# A two-helix minibinder against a Triticeae retrotransposon gag domain

## The starting interface

The target is a retrotransposon gag domain-containing protein from Triticeae, and the sequence may represent one domain of it. Every complex described here is a model, and every binding outcome is a prediction drawn from such models.

Target sequence: MCDHVVSATTTYALWHKIKDFFLANRDARFMILNRQYRNLKQGDLSVSEYARRLKLLTDALADIDHAVSEVDLTTQFLHGLDKRLDTIRVVLGDQGLPFDTVLSRVVLAEESQAQRAAAEGASAFAMAGGSSSGGGSSAGSSGGCGQGDRPTDRPSDRT

Starting design: MTVKEYFAFLDRLEDAIVRYLKNEKARYERLAGKSEEFPELAELEAMSIKQARQIFKEHRAIVRREAAQ

The 69-residue binder lays two helices across a mostly helical site. At the center, binder Ile17, Tyr20, Leu21, Ala52, Ile55 and Phe56 cover target Ile18, Phe21 and Phe22. Toward the turn between the helices, binder Leu41 and Leu44 rest on target Ile32, while Glu24, Arg27 and Glu40 form salt bridges with target Arg29, Asp63 and Arg35, respectively. The binder's two ends lie near target His4, Val6 and Thr10.

Each design is built from, and compared with, the parent sequence, meaning the best one so far.

## The central aromatic patch and its flanks

A32G in helix 1 and V63A in helix 2 leave predicted affinity about the same. Both original residues only graze the target. Gly32 gains a backbone hydrogen bond to target Arg52, and Ala63 brushes target Val5 and Val6 in place of Thr10. These marginal positions appear to tolerate smaller residues, and the parent sequence stays.

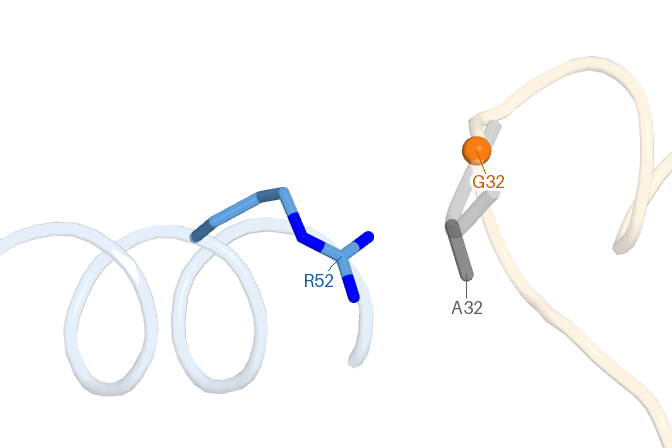
A32G beside target Arg52, with the old binder laid onto the new pose; the old side chain is gray, the new residue orange and the target blue. Throughout, dashed lines are the polar contacts of just the one model drawn; the text follows the consensus of the predictions, so the two can differ.

With L21V in helix 1 and L44Q in helix 2, the design is predicted to bind about as tightly. Val21 still reaches target Phe21. Gln44 keeps the leucine's contacts with target Ala28, Arg29 and Ile32, and its amide hydrogen-bonds to Asn25. Neither edit is retained.

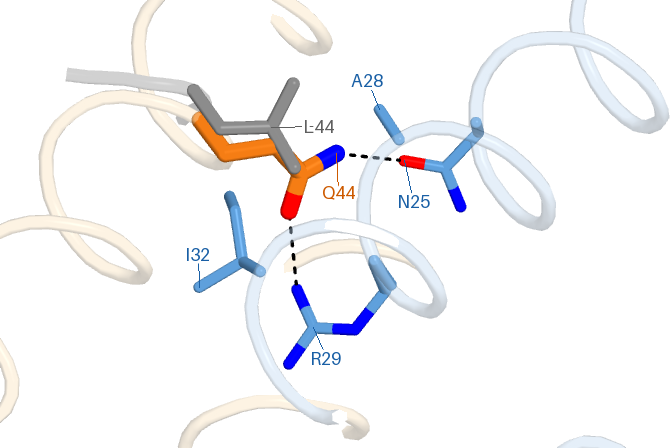
L44Q with target Asn25, Ala28, Arg29 and Ile32.

The design carrying I17E in helix 1 and S48R in helix 2 is predicted to bind far more weakly. Glu17 touches target Phe22 but loses the isoleucine's contact with Ile18. Arg48 lies against target Asn25, without the serine's hydrogen bond to it or its contact with Phe21. Placing charges on a nonpolar patch is probably costly, although the two effects cannot be separated.

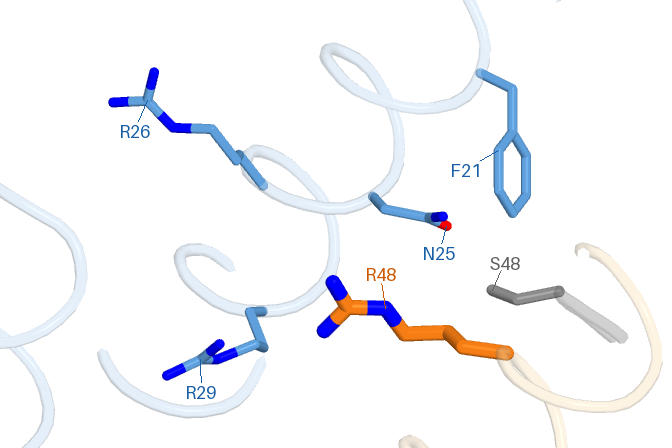
S48R with target Phe21, Asn25, Arg26 and Arg29.

Predicted affinity is much lower when M1L, at the N-terminus, is paired with I17Y. Leu1, like the methionine, merely skims target residues 4 to 6. Tyr17 trades target Ile18 for Phe21 while keeping Phe22, and binder Leu21 and Ser48 both come off Phe21. The large ring plausibly crowds its neighbors, and Ile17 remains in the parent sequence.

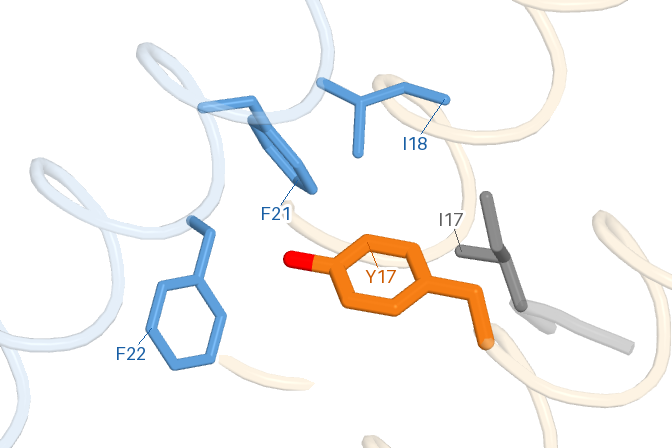
I17Y with target Ile18, Phe21 and Phe22.

## The edges of the interface

F9L in helix 1 and E66N near the C-terminus make little difference to predicted affinity. Leu9 loses the phenylalanine's contact with target Trp15, as does nearby binder Leu13, and Asn66 lacks the glutamate's hydrogen bond to target Thr10. Both interactions seem dispensable here, but the edits are not kept.

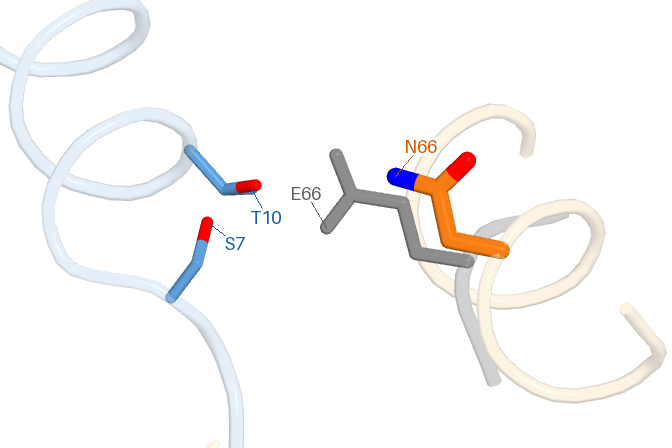
E66N with target Ser7 and Thr10.

Y28F in helix 1 and E37F in helix 2 yield comparable predicted affinity. Without the hydroxyl, Phe28 stays on target Ala60 and also reaches Leu33. Position 37 goes from no stable contact to a glancing one with target Arg53. The added nonpolar surface brings no evident benefit, so the parent sequence stands.

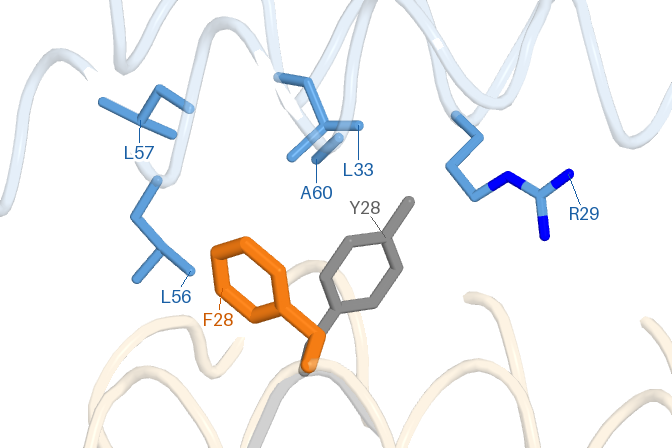
Y28F with target Arg29, Leu33, Leu56, Leu57 and Ala60.

The combination of L13K in helix 1 and A52V in helix 2 is expected to bind much like the parent sequence. Lys13 gives up the leucine's contact with target Trp15, again suggesting that this residue contributes little. Val52 sits on target Phe21 as the alanine does, so a small increase in size seems to fit. The pair is set aside.

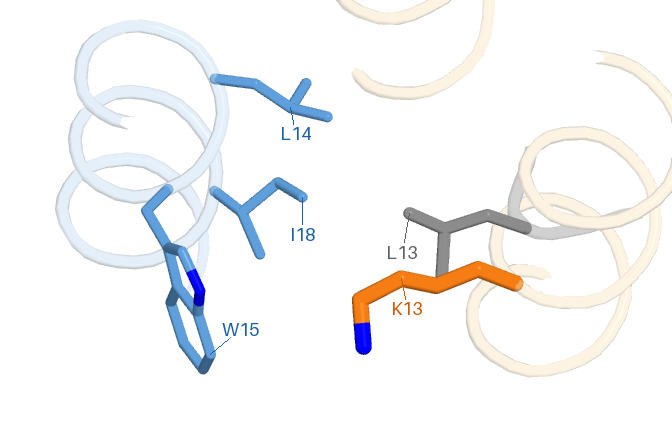
L13K with target Leu14, Trp15 and Ile18.

For Y6H and A32Q, both in helix 1, predicted affinity is essentially unchanged. His6 keeps target Val6 but loses Thr11, and Gln32 stays as peripheral to target Arg52 and Leu56 as the alanine. Binder Ile17 slips off target Ile18, while new hydrogen bonds from the binder's C-terminal end to target His4 and Ser7 may compensate. Neither edit carries forward.

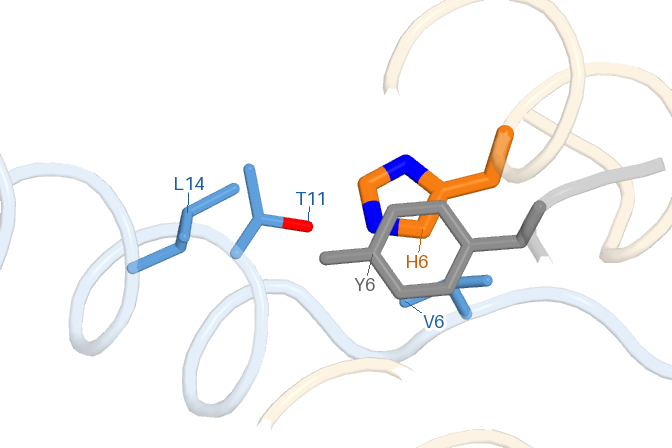
Y6H with target Val6, Thr11 and Leu14.

## Along helix 1

R19E and G33K, both in helix 1, give a design predicted to bind more tightly. Neither position has a lasting target contact before or after, so direct contacts do not explain the result. Replacing glycine may stabilize the helix. Elsewhere, binder Lys34 gains a backbone hydrogen bond to target Arg52 and Glu24 settles against Arg29, although binder Arg27 also nears that like charge and contacts with target Trp15 and Ala60 are lost. This design becomes the parent sequence.

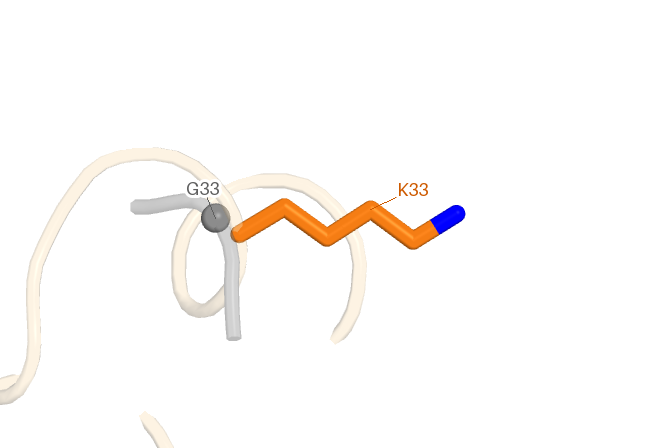
G33K, with no target residue close enough to be drawn.

V3L, at the start of helix 1, together with E66S lowers predicted affinity. In the parent sequence, Val3 lies on target His4 and Val6 and pairs its backbone with His4, whereas Leu3 barely reaches His4. The backbone bond from binder Met1 to target Val6 also goes, and Ser66 loses the hydrogen bond to target Thr10. Loosening both ends at once may account for the decline, and the edits are dropped.

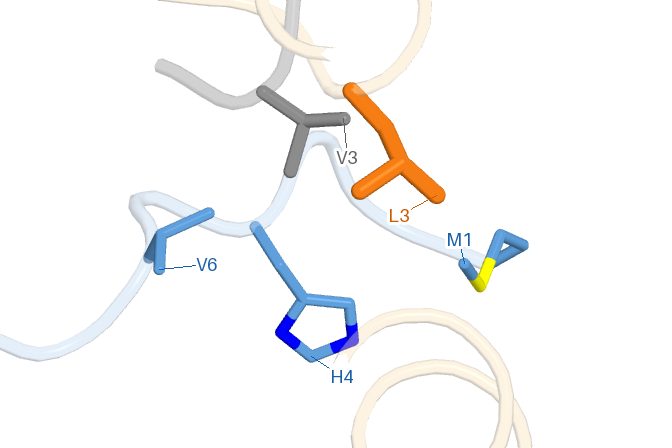
V3L with target Met1, His4 and Val6.

With Y20H in helix 1 and I55M in helix 2, the binder is predicted to bind more weakly. Tyr20 covers target Phe22 and hydrogen-bonds to Arg29, while the shorter histidine only grazes Phe22. Met55 keeps target Lys17 and Phe21 and adds Ile18. The loss of the tyrosine's reach is the likelier cause, though it is not isolated, and neither edit is adopted.

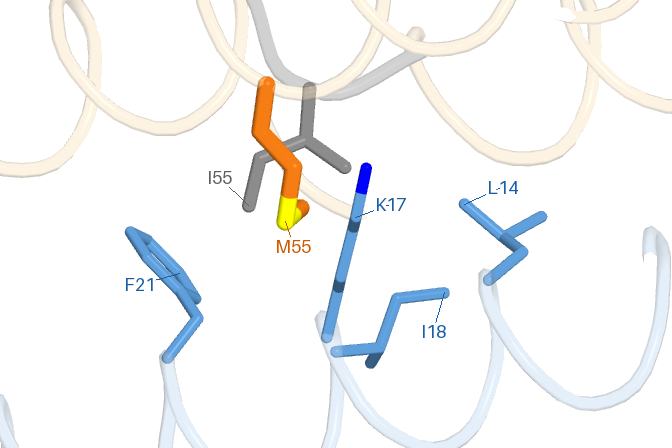
I55M with target Leu14, Lys17, Ile18 and Phe21.

V3E and E24L, both in helix 1, leave predicted affinity near that of the parent sequence. Glu3 shifts from target His4 and Val6 to Val5, the N-terminal backbone pairing disappears, and Leu24 forfeits the salt bridge to target Arg29. Neither interaction therefore looks essential, and lost pairing alone probably does not explain the V3L design. The parent sequence is unchanged.

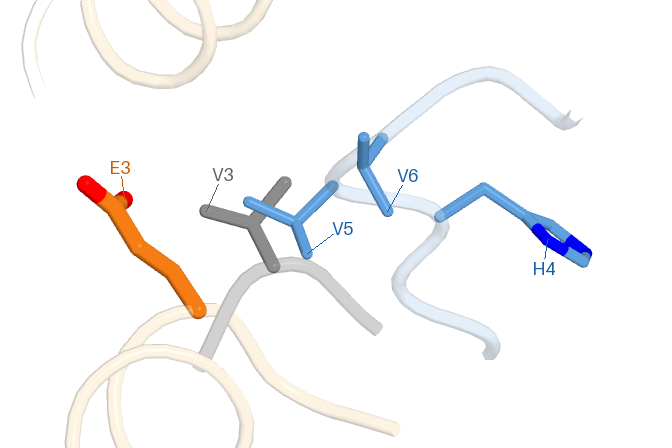
V3E with target His4, Val5 and Val6.

Predicted affinity falls with the helix 1 edits L13W and R27Q. Trp13 extends the leucine's contact with target Ile18 to Leu14 and Trp15. Gln27 escapes the nearby positive charge of target Arg29 but loses the salt bridge to Asp63. That bridge may be worth more than the added packing, or the tryptophan may fit poorly; both edits are discarded.

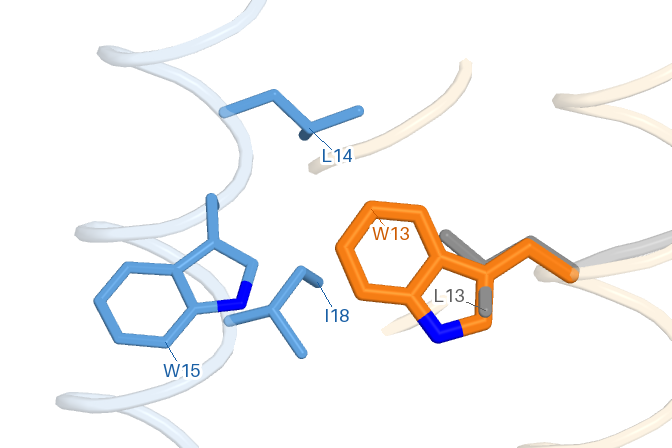
L13W with target Leu14, Trp15 and Ile18.

## The turn and helix 2

K34Q at the end of helix 1 and E36P at the start of helix 2 raise predicted affinity. Gln34 preserves the backbone hydrogen bond to target Arg52 while removing a positive charge near it. Pro36 rests against target Arg53, which the glutamate hardly touches, and proline often suits the beginning of a helix. Either edit could contribute, and both enter the parent sequence.

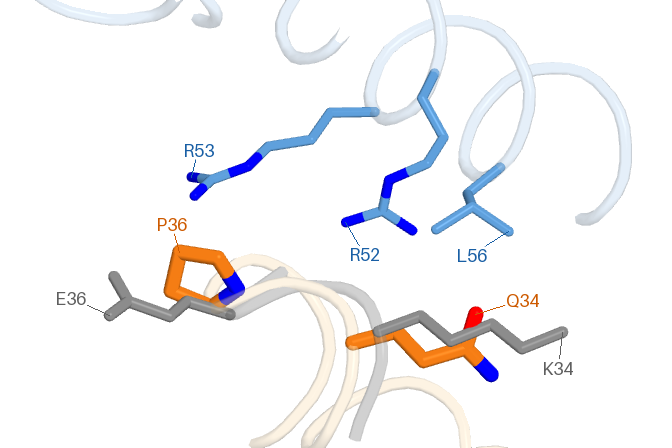
K34Q and E36P with target Arg52, Arg53 and Leu56.

The helix 2 pair L41F and A52L is predicted to bind more weakly. Phe41 meets the same target residues as the leucine, Arg29, Ile32 and Leu33, and Leu52 remains on target Phe21. More distant contacts with target Val6 and Ile18 are lost, suggesting that the extra bulk shifts the binder. The smaller residues are kept.

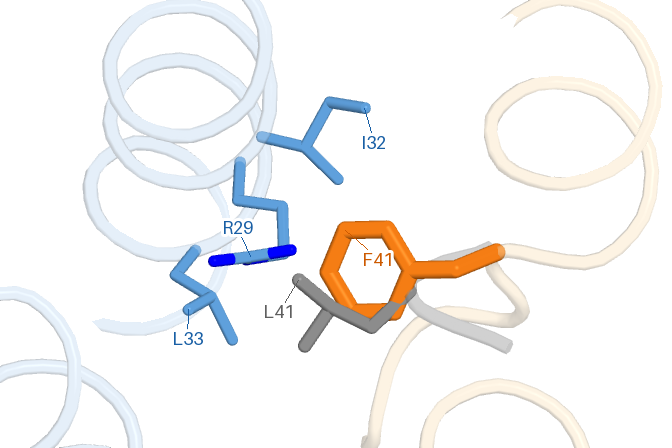
L41F with target Arg29, Ile32 and Leu33.

With S35A in the turn and P39K in helix 2, predicted affinity is higher. Ala35 lies on target Arg53 just as the serine does, and position 39 has no stable contact with either side chain. The contacts offer no explanation, although removing a proline may let helix 2 form more regularly. Both edits are carried forward.

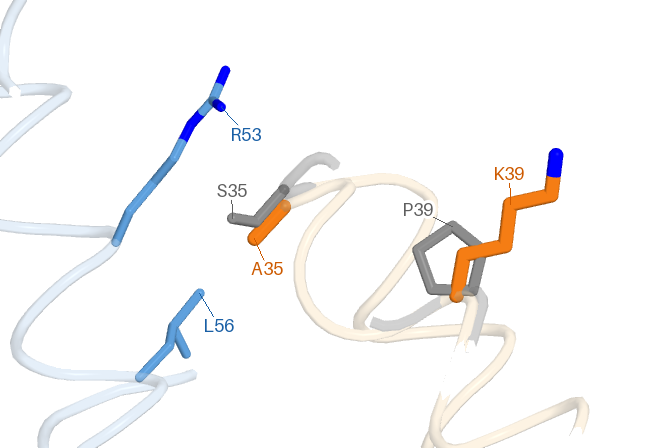
S35A and P39K with target Arg53 and Leu56.

I55V and V63L, both in helix 2, produce no clear change in predicted affinity. The shorter Val55 touches target Lys17 instead of Phe21, while Leu63, like the valine, only skirts target Thr10. Both positions seem to accept modest changes in size, and the parent sequence is retained.

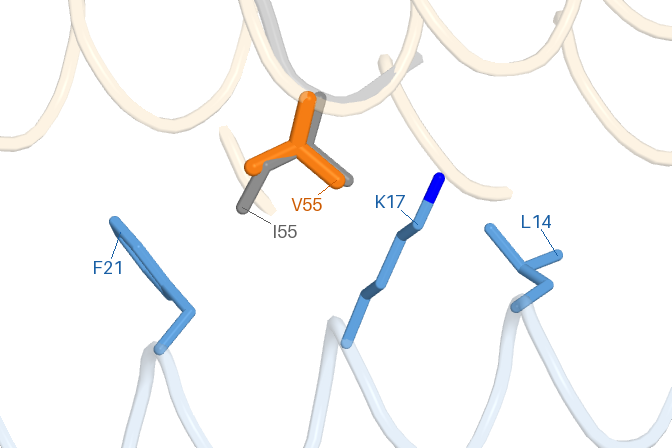
I55V with target Leu14, Lys17 and Phe21.

A design with P36E and K57S in helix 2 is predicted to bind about as well as the parent sequence. Restoring Glu36 reduces the contact with target Arg53 to a light touch, and position 57 stays clear of the target. The proline thus appears unnecessary in this background, which hints that K34Q matters in the earlier pair without establishing it. These edits are not adopted.

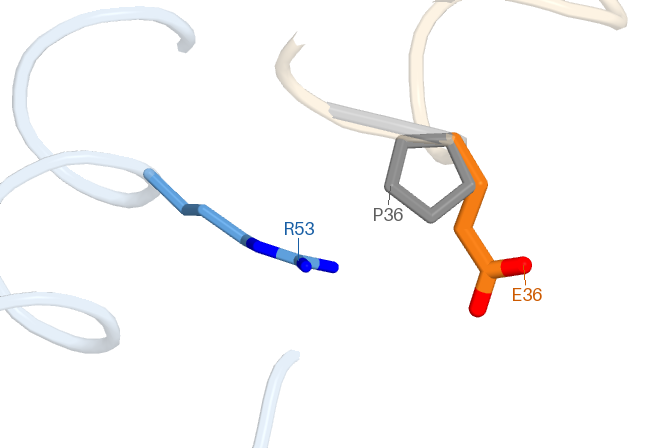
P36E with target Arg53.

## The overall design and the target's preferences

The best design carries R19E, G33K, K34Q, S35A, E36P and P39K. It is predicted to bind far more tightly than the starting design, and its interface is modeled with confidence.

Final sequence: MTVKEYFAFLDRLEDAIVEYLKNEKARYERLAKQAPEFKELAELEAMSIKQARQIFKEHRAIVRREAAQ

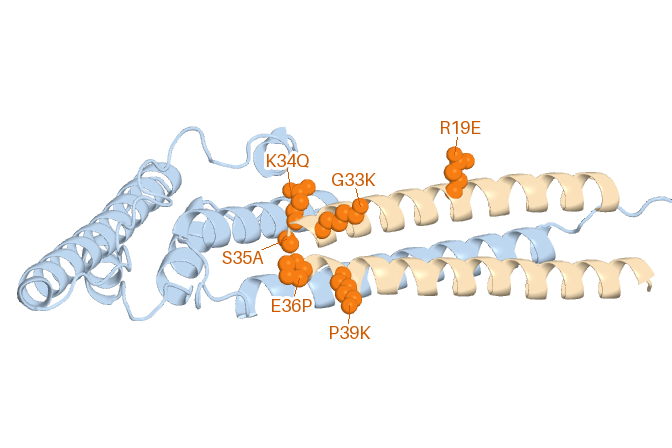
The whole final complex, with the target pale blue, the binder pale orange and side chains that differ from the start shown as orange spheres.

The predictions favor closely fitting nonpolar residues over target Ile18, Phe21 and Phe22: isoleucine at binder position 17, leucine or valine at 21, alanine or valine at 52, and isoleucine or valine at 55. They also favor keeping Tyr20, which spans target Phe22 and Arg29, a small polar Ser48 beside target Asn25, and Leu41 on target Ile32 and Leu33. On the charged flank, Arg27 pairs with target Asp63, and Glu37, Glu40 and Glu45 complement target Arg53, Arg35 and Arg29.

The predicted gains come mostly from edits around the turn, where replacing Gly33, Lys34 and Pro39 may help through backbone shape and charge. Since all edits come in pairs, individual contributions remain inferences. The predictions argue most strongly against charge or large rings around positions 17 and 48, and also against enlarging 41 and 52 together or loosening both ends of the binder at once.